Designing a nanobody against a bacterial SMI1/KNR4 family protein

The target is a bacterial SMI1/KNR4 family protein: MTEIDQAVKRLVESGLAPRDFMCGCSEEEVNELEEFFGIQLPEAYRYFLERLGKSAGTFLIGTDFLFATLKQLRSEAEDLLETDNAPFRLSSRHFVFAVHQGYQFLFFDALAGDDPPVLHYLEGESEPKEVFPCFSRWLSNAVDDEIKAQEALEKGE

The starting nanobody, numbered sequentially along its chain, is: QVQLQESGGGLVEAGGSLRLSCLGSGLTSTLLANGWFRQAPGKEREFVASIRWRSGKTNYADSVKGRFTISRDNAKNTVYLQMSSLKPEDTAVYYCAGELLLFRYVWGQGTQVTVSS

Here is the predicted structure of the unmutated complex.
């Protein structure tokens, strides 16, 4: 996963995820998730978890995406959909991998390939939208956005 | 695009109160939420509070629930953090954040809050 490796490298070099604050999931921890949800996780997402899944410094601050929270994210997403009275429902193939403060979440169809499209749901919208063609592209963009925000803050802009 | 400027920080005794302000300028209509984060010396920046633009719904870190209140004045394009029952542990630089689509942030420069015992 060259794109994921390059994104992780940029994240480390930026100081957002220093080596002491970055930790990945073990094979056993990823297997635990797969058993819990009854699914096989896409290769790109499994690779991400093995690099950043337990700790990623300040990357995605305010968002729940780390291993310790993953088992809860689907129910949080379902609560949001219920609160919105949305017609959309998550299927058994869907895996919610990030929830931001109870009002937006990201997910993918775990059966849509090794590097599946990323979908986004925002409170008040009745259905999700595809926002990236694959998980690795989402990750690269998320890392670059945070680096840009850090650089703007450091320059007093 | 969006620029944020905090004010209202300072020195206050434990048990006291302080109100922080965050003035937005530029394309503030692109924001989904505003929030406050803080960073104490030697620690990572942490979430404090957020308020969603359209709904007005709020979210708070457990450490500040019941003591801090976030609010928004749309006419003044300003977000406030009312801090009460302050503790020395609340000492930090407080950052205003603008929250954009897909979990992105725009940051203010920060304002220092110091709570003396």
């Amino acid at each position: 996963m060259t794109e994921i490796d390059q994104a992780v490298k940029r994240l480390v070099e930026s100081g957002l995820a220093p080596r002491d604050f970055m930790c990945g999931c073990s094979e056993e921890e990823v297997n635990e998730l797969e058993e819990f949800f009854g699914i096989q996780l896409p290769e790109a997402y499994r690779y991400f978890l093995e690099r950043l899944g337990k700790s990623a410094g300040t990357f995605l601050i305010g968002t729940d995406f780390l291993f310790a929270t993953l088992k809860q994210l689907r129910s949080e997403a379902e609560d949001l959909l219920e609160t919105d009275n949305a017609p959309f429902r998550l299927s058994s193939r869907h895996f919610v991998f990030a929830v931001h403060q109870g009002y937006q979440f990201l997910f993918f169809d775990a059966l849509a390939g090794d590097d599946p499209p990323v979908l986004h749901y925002l409170e008040g919208e009745s259905e999700p939208k595809e926002v990236f063609p694959c998980f690795s592209r989402w990750l690269s963009n998320a890392v670059d956005d945070e680096i840009k925000a850090q650089e703007a803050l450091e320059k007093g802009e | 695009q969006v620029q944020l400027q905090e004010s209202g920080g300072g020195l206050v005794e434990a048990g006291g109160s302080l109100r922080l302000s965050c003035l937005g300028s530029g394309l503030t209509s692109t924001l989904l939420a505003n929030g406050w984060f803080r960073q104490a010396p030697g620690k990572e920046r942490e979430f404090v509070a957020s308020i969603r633009w359209r709904s007005g719904k709020t979210n708070y870190a457990d450490s500040v629930k019941g003591r801090f209140t976030i609010s928004r004045d749309n006419a003044k394009n300003t977000v406030y953090l009312q801090m009460s029952s302050l503790k020395p542990e609340d000492t930090a630089v407080y950052y205003c954040a603008g929250e954009l689509l897909l979990f992105r942030y725009v940051w203010g420069q920060g304002t220092q809050v110091t709570v003396s015992s």

Every structure and every change in binding described here is a computed prediction, and none is a measurement.

What happens with E99L, which puts a leucine in the binder's CDR3?

Result: The variant ranks far worse than the start, which remains the working design. Glu99 hydrogen bonds to His100 and Tyr103 on the target's strands, and with leucine the binder cannot be placed reliably. Leucine's side chain cannot form those bonds, which is the likely cause.

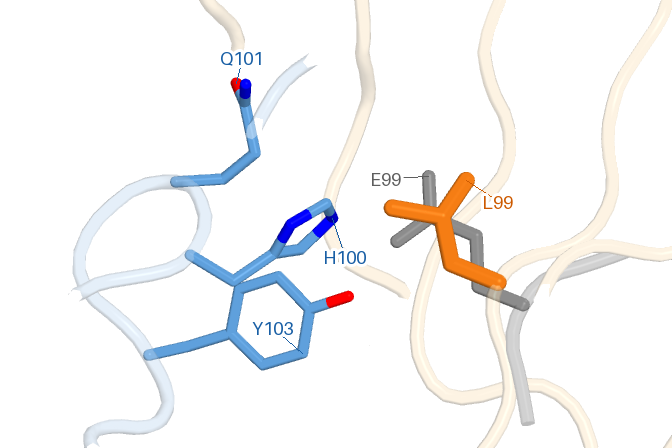
E99L is shown near target His100, Gln101 and Tyr103, with the old side chain gray, the new one orange and target residues blue. Each close-up shows one of several predicted models, with close polar atoms joined by dashes; the text counts only contacts that most of the models share.

How does R104Y, further along CDR3, fare?

Result: It ranks worse, so Arg104 stays. The arginine rests against Asp145 in a target helix. Tyrosine keeps that contact and adds hydrogen bonds to target Asn141 and Asp145. A positive charge near the aspartate may be worth more than those bonds.

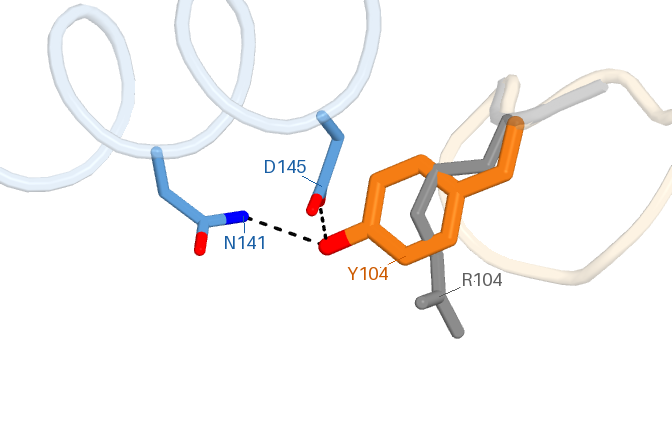
R104Y is shown with target Asn141 and Asp145.

What about R52L/F103Y, which changes CDR2 and CDR3 together?

Result: The pair ranks far worse and is dropped. Binder Arg52 lies against target Tyr103 and forms a salt bridge with Glu123, while binder Phe103 nestles among target residues including Thr63, His100 and Leu106. The variant yields no dependable model of the complex. The lost charge, a poorly accommodated hydroxyl, or both could be responsible.

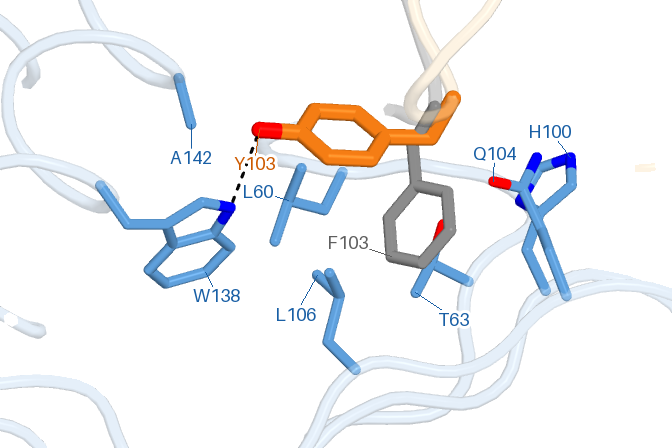
F103Y is shown with target residues including Thr63, His100, Gln104 and Leu106.

Where does E99D/Y105R, a double replacement in CDR3, land?

Result: It ranks better and becomes the working design. The shorter Asp99 keeps the hydrogen bonds to target His100 and Tyr103. Arg105 gives up the tyrosine's contacts with His100 but still bonds to the backbone of target Ile61, and it adds contact with Leu60 and a salt bridge to Glu146. That charge pair is a plausible source of the gain, though neither replacement is tested alone.

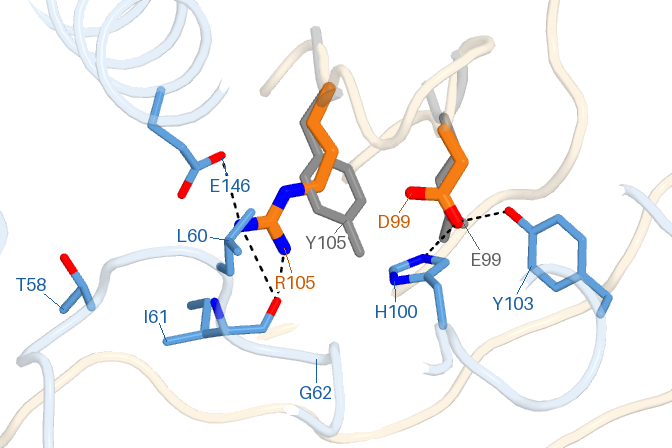
E99D/Y105R is shown with target residues including Ile61, His100, Tyr103 and Glu146.

Does K57R, one basic residue for another in CDR2, make a difference?

Result: The ranking is about the same, and Lys57 stays. Lysine has no lasting contact with the target, whereas arginine forms a salt bridge to Glu123 in a target loop. Binder Arg52 already pairs with that glutamate, so another partner may add little.

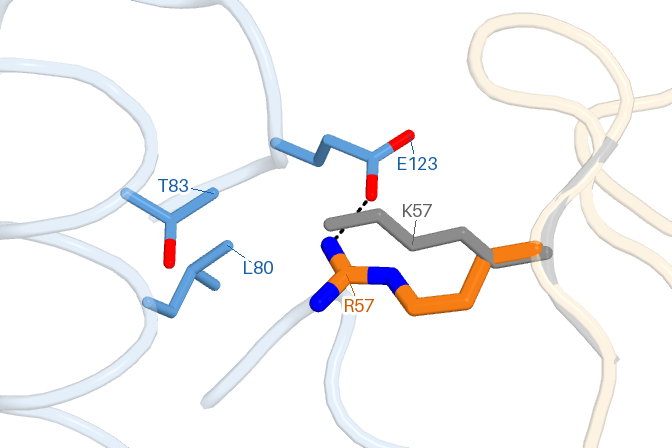
K57R is shown with target Leu80, Thr83 and Glu123.

What follows from R54Y/R105P, in CDR2 and CDR3?

Result: This variant ranks far worse, and neither replacement is kept. Arg54 only grazes target Glu123 and Gly124, but Arg105 holds the Ile61 backbone and Glu146. With both replaced, the binder's position becomes uncertain. Proline is the likelier culprit, since it removes the charge and constrains the loop, but its effect is not isolated.

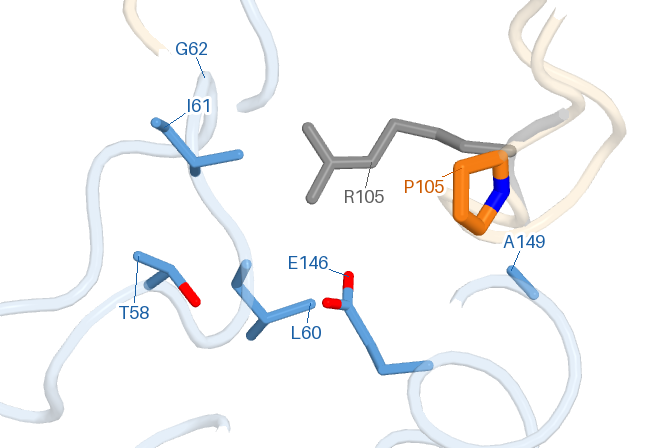
R105P is shown with target residues including Leu60, Ile61 and Glu146.

And what if CDR2 alone changes, with R54V?

Result: It ranks about level with the working design and is not adopted. Arginine's glancing contact with target Glu123 and Gly124 gives way to no persistent contact at all. Arg54 seems dispensable here, which strengthens the suspicion of proline without clearing the bulkier tyrosine.

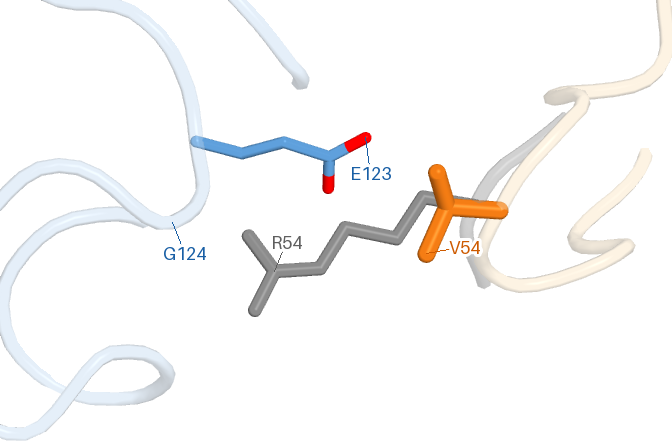
R54V is shown with target Glu123 and Gly124.

How does the binder respond to L32G in CDR1?

Result: Glycine ranks far worse, so Leu32 remains. Leucine lies against target Tyr103 and Leu122, while glycine scarcely reaches Tyr103. Elsewhere, binder Arg105 loses its packing against Ile61 and its salt bridge with Glu146. The leucine's hydrophobic bulk may therefore help seat the whole binder.

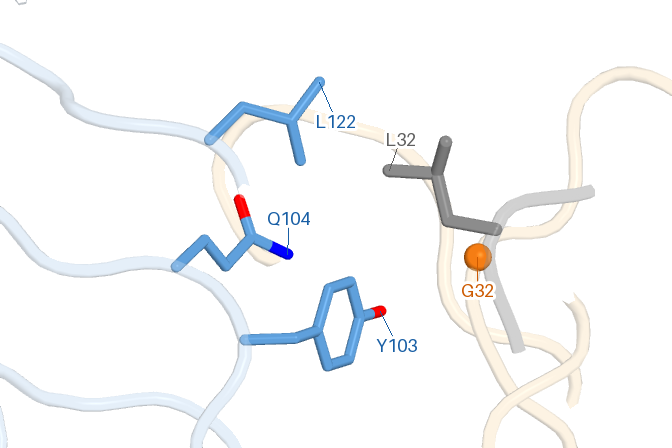
L32G is shown with target Tyr103, Gln104 and Leu122.

What does S50F, an aromatic ring for a small polar side chain in CDR2, do?

Result: The variant ranks better, and Phe50 joins the working design. Serine's hydrogen bond to target Gln101 is exchanged for packing against both Gln101 and Tyr103, and binder Arg52 gains a hydrogen bond to the backbone of target Gly102. Covering this patch with a ring apparently outweighs the lost bond.

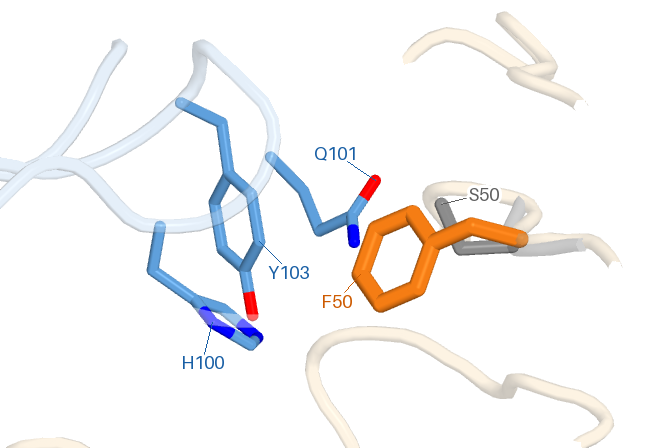
S50F is shown with target His100, Gln101 and Tyr103.

Back in CDR3, how does R104K compare?

Result: The two rank about equally, and Arg104 is retained. Lysine sits against target Asp145 just as arginine does. Set beside the tyrosine variant, this suggests that a flexible, positive side chain matters more than its exact shape.

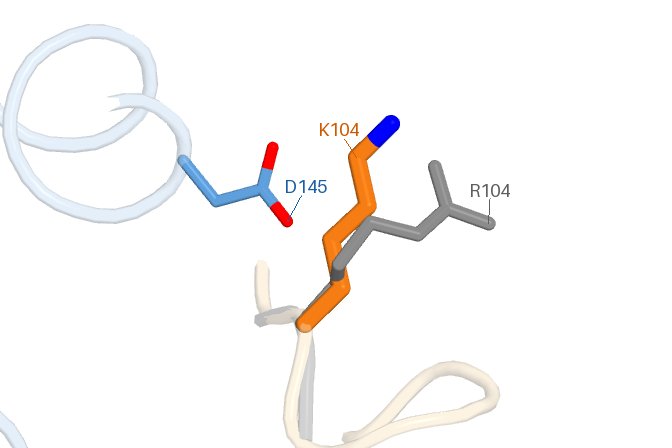
R104K is shown with target Asp145.

What comes of A33G, which removes a methyl group from CDR1?

Result: It ranks better and is carried forward. Alanine presses against target Tyr103, which glycine only brushes. Binder Arg54 gains contact with Glu123 and binder Phe103 with Ala98, while framework Arg45 and Trp107 lose contact with Ile61 and Arg52 loses its bond to Gly102. These mixed shifts do not clearly explain the gain, though Tyr103 may benefit from the extra room.

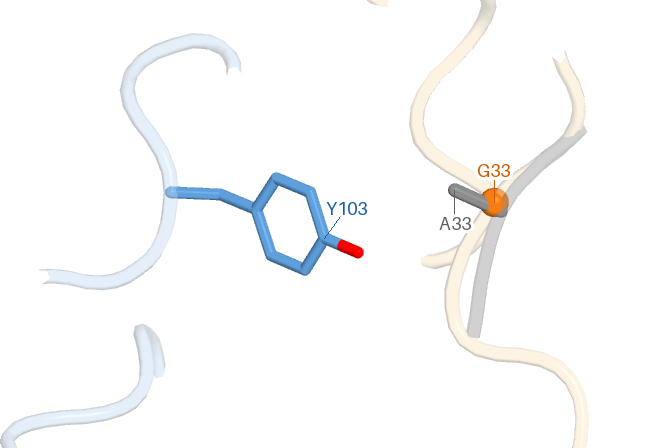
A33G is shown with target Tyr103.

How does K57R in CDR2 fare now that Phe50 and Gly33 are present?

Result: Again the ranking hardly moves, and lysine stays. Lys57 now skims target Thr83, while arginine finds no stable partner. Its earlier salt bridge does not recur, which suggests a peripheral position.

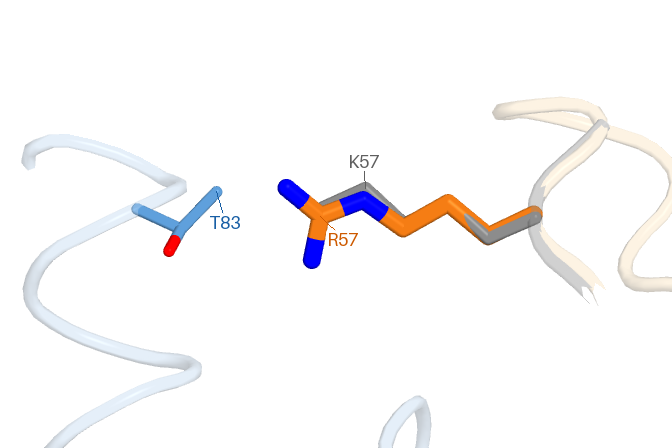
K57R is shown with target Thr83.

What is the effect of F103I, a branched chain in place of a CDR3 ring?

Result: Isoleucine ranks about the same and is not taken up. It keeps phenylalanine's contacts with target His100, Gln104 and Leu106 but loses Thr63 and Ala98. A hydrophobic side chain against these strands seems sufficient, even without a ring.

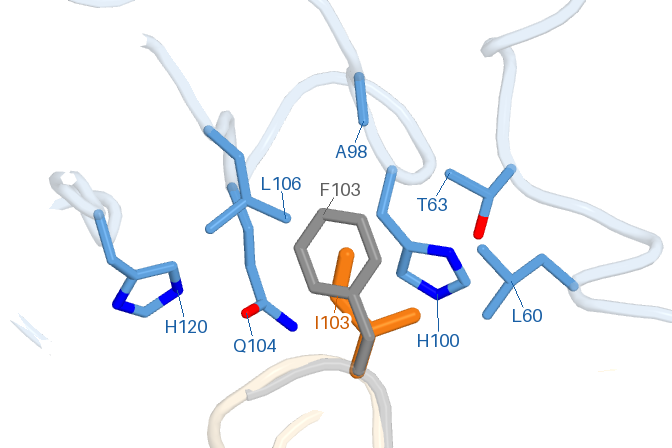
F103I is shown with target residues including Thr63, Ala98, His100, Gln104 and Leu106.

Where does L32V, in CDR1, fall?

Result: Valine ranks worse, leaving Leu32 in place. Both side chains touch target Tyr103, so that contact alone does not explain the difference. In CDR2, Arg52 gains contacts with target Gln101 and Gly102 while Arg54 loses its packing against Glu123. Together with the glycine variant, this suggests that leucine's reach matters.

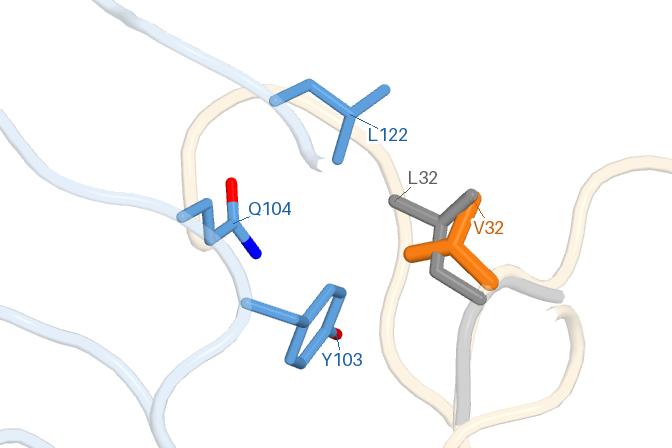
L32V is shown with target Tyr103, Gln104 and Leu122.

What happens when the CDR3 ring grows, with F103W?

Result: The variant ranks about even, so Phe103 stays. Tryptophan keeps the existing contacts, hydrogen bonds to target Thr63 and also reaches Val99, Phe105 and His120. Meanwhile, binder Leu102 loses its contact with His120, so the larger ring may gain partly at its neighbor's expense.

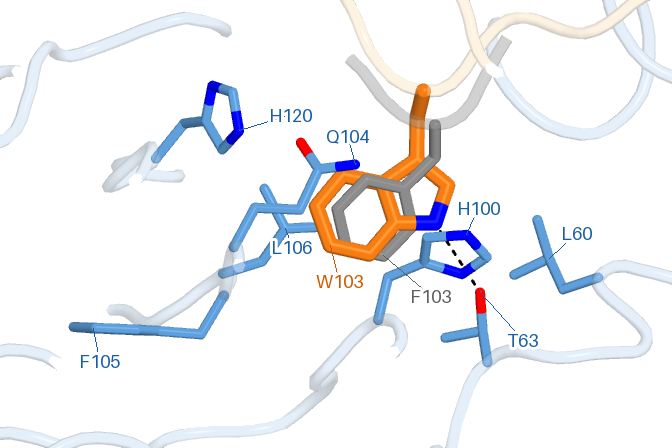
F103W is shown with target residues including Thr63, His100, Phe105 and His120.

How does G33M in CDR1 turn out?

Result: It ranks far worse, and Gly33 is kept. Methionine restores close contact with target Tyr103, but binder Arg105 loses its packing against Ile61 and its salt bridge to Glu146. Since glycine also outranks alanine, bulk here probably pushes the binder out of its preferred seat.

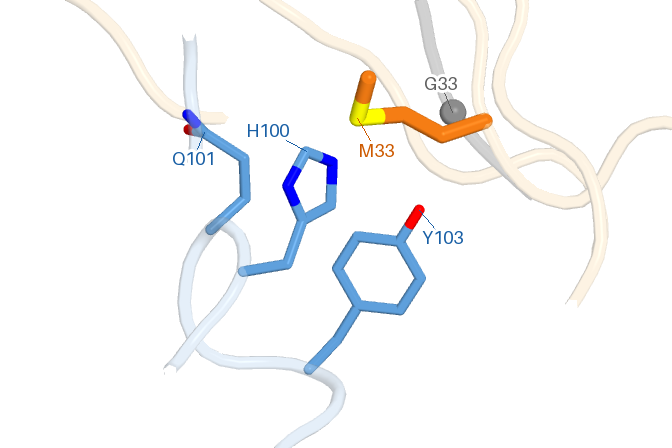
G33M is shown with target His100, Gln101 and Tyr103.

The best design overall carries A33G/S50F/E99D/Y105R, ranks far better than the start and has a confidently predicted interface. Its sequence is: QVQLQESGGGLVEAGGSLRLSCLGSGLTSTLLGNGWFRQAPGKEREFVAFIRWRSGKTNYADSVKGRFTISRDNAKNTVYLQMSSLKPEDTAVYYCAGDLLLFRRVWGQGTQVTVSS

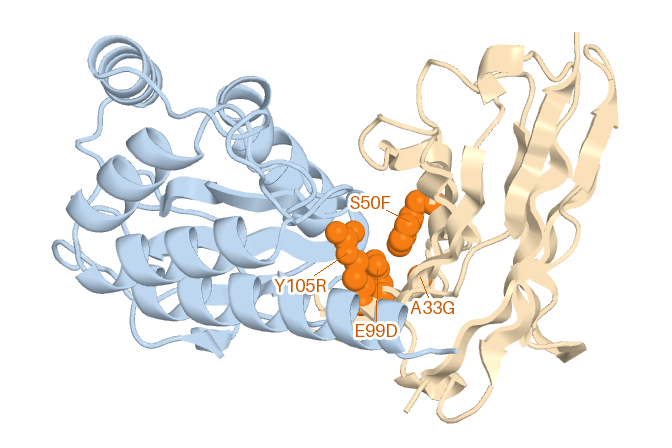
The final complex is shown with the target pale blue, the binder pale orange and the side chains that differ from the start as orange spheres.

What, then, does this target want from a binder? The predictions favor a close fit around target His100, Gln101 and Tyr103. On the binder, that means an acidic side chain at 99 to accept hydrogen bonds, phenylalanine at 50 and leucine at 32 for packing, and glycine at 33, apparently to leave room. Binder position 103 suits a hydrophobic residue, with phenylalanine, isoleucine and tryptophan ranking alike.

Around this center, the favored design meets the target's acids with positive charge: Arg105 at Glu146, Arg52 at Glu123, and arginine or lysine at 104 beside Asp145. The evidence for Arg52 and Arg105 is less direct, because each is replaced only as part of a pair. Framework residues also contribute modelled contacts, including Phe37 against target Ile61 and Trp107 against Ala149 and Leu153, but their preferences are untested.

The predictions argue against a nonpolar residue at binder position 99, a smaller one at 32, bulk at 33, tyrosine at 104 and probably proline at 105. They also give little reason to pursue contacts for their own sake, since an added salt bridge at 57 and a larger ring at 103 both leave predicted binding about where it stands.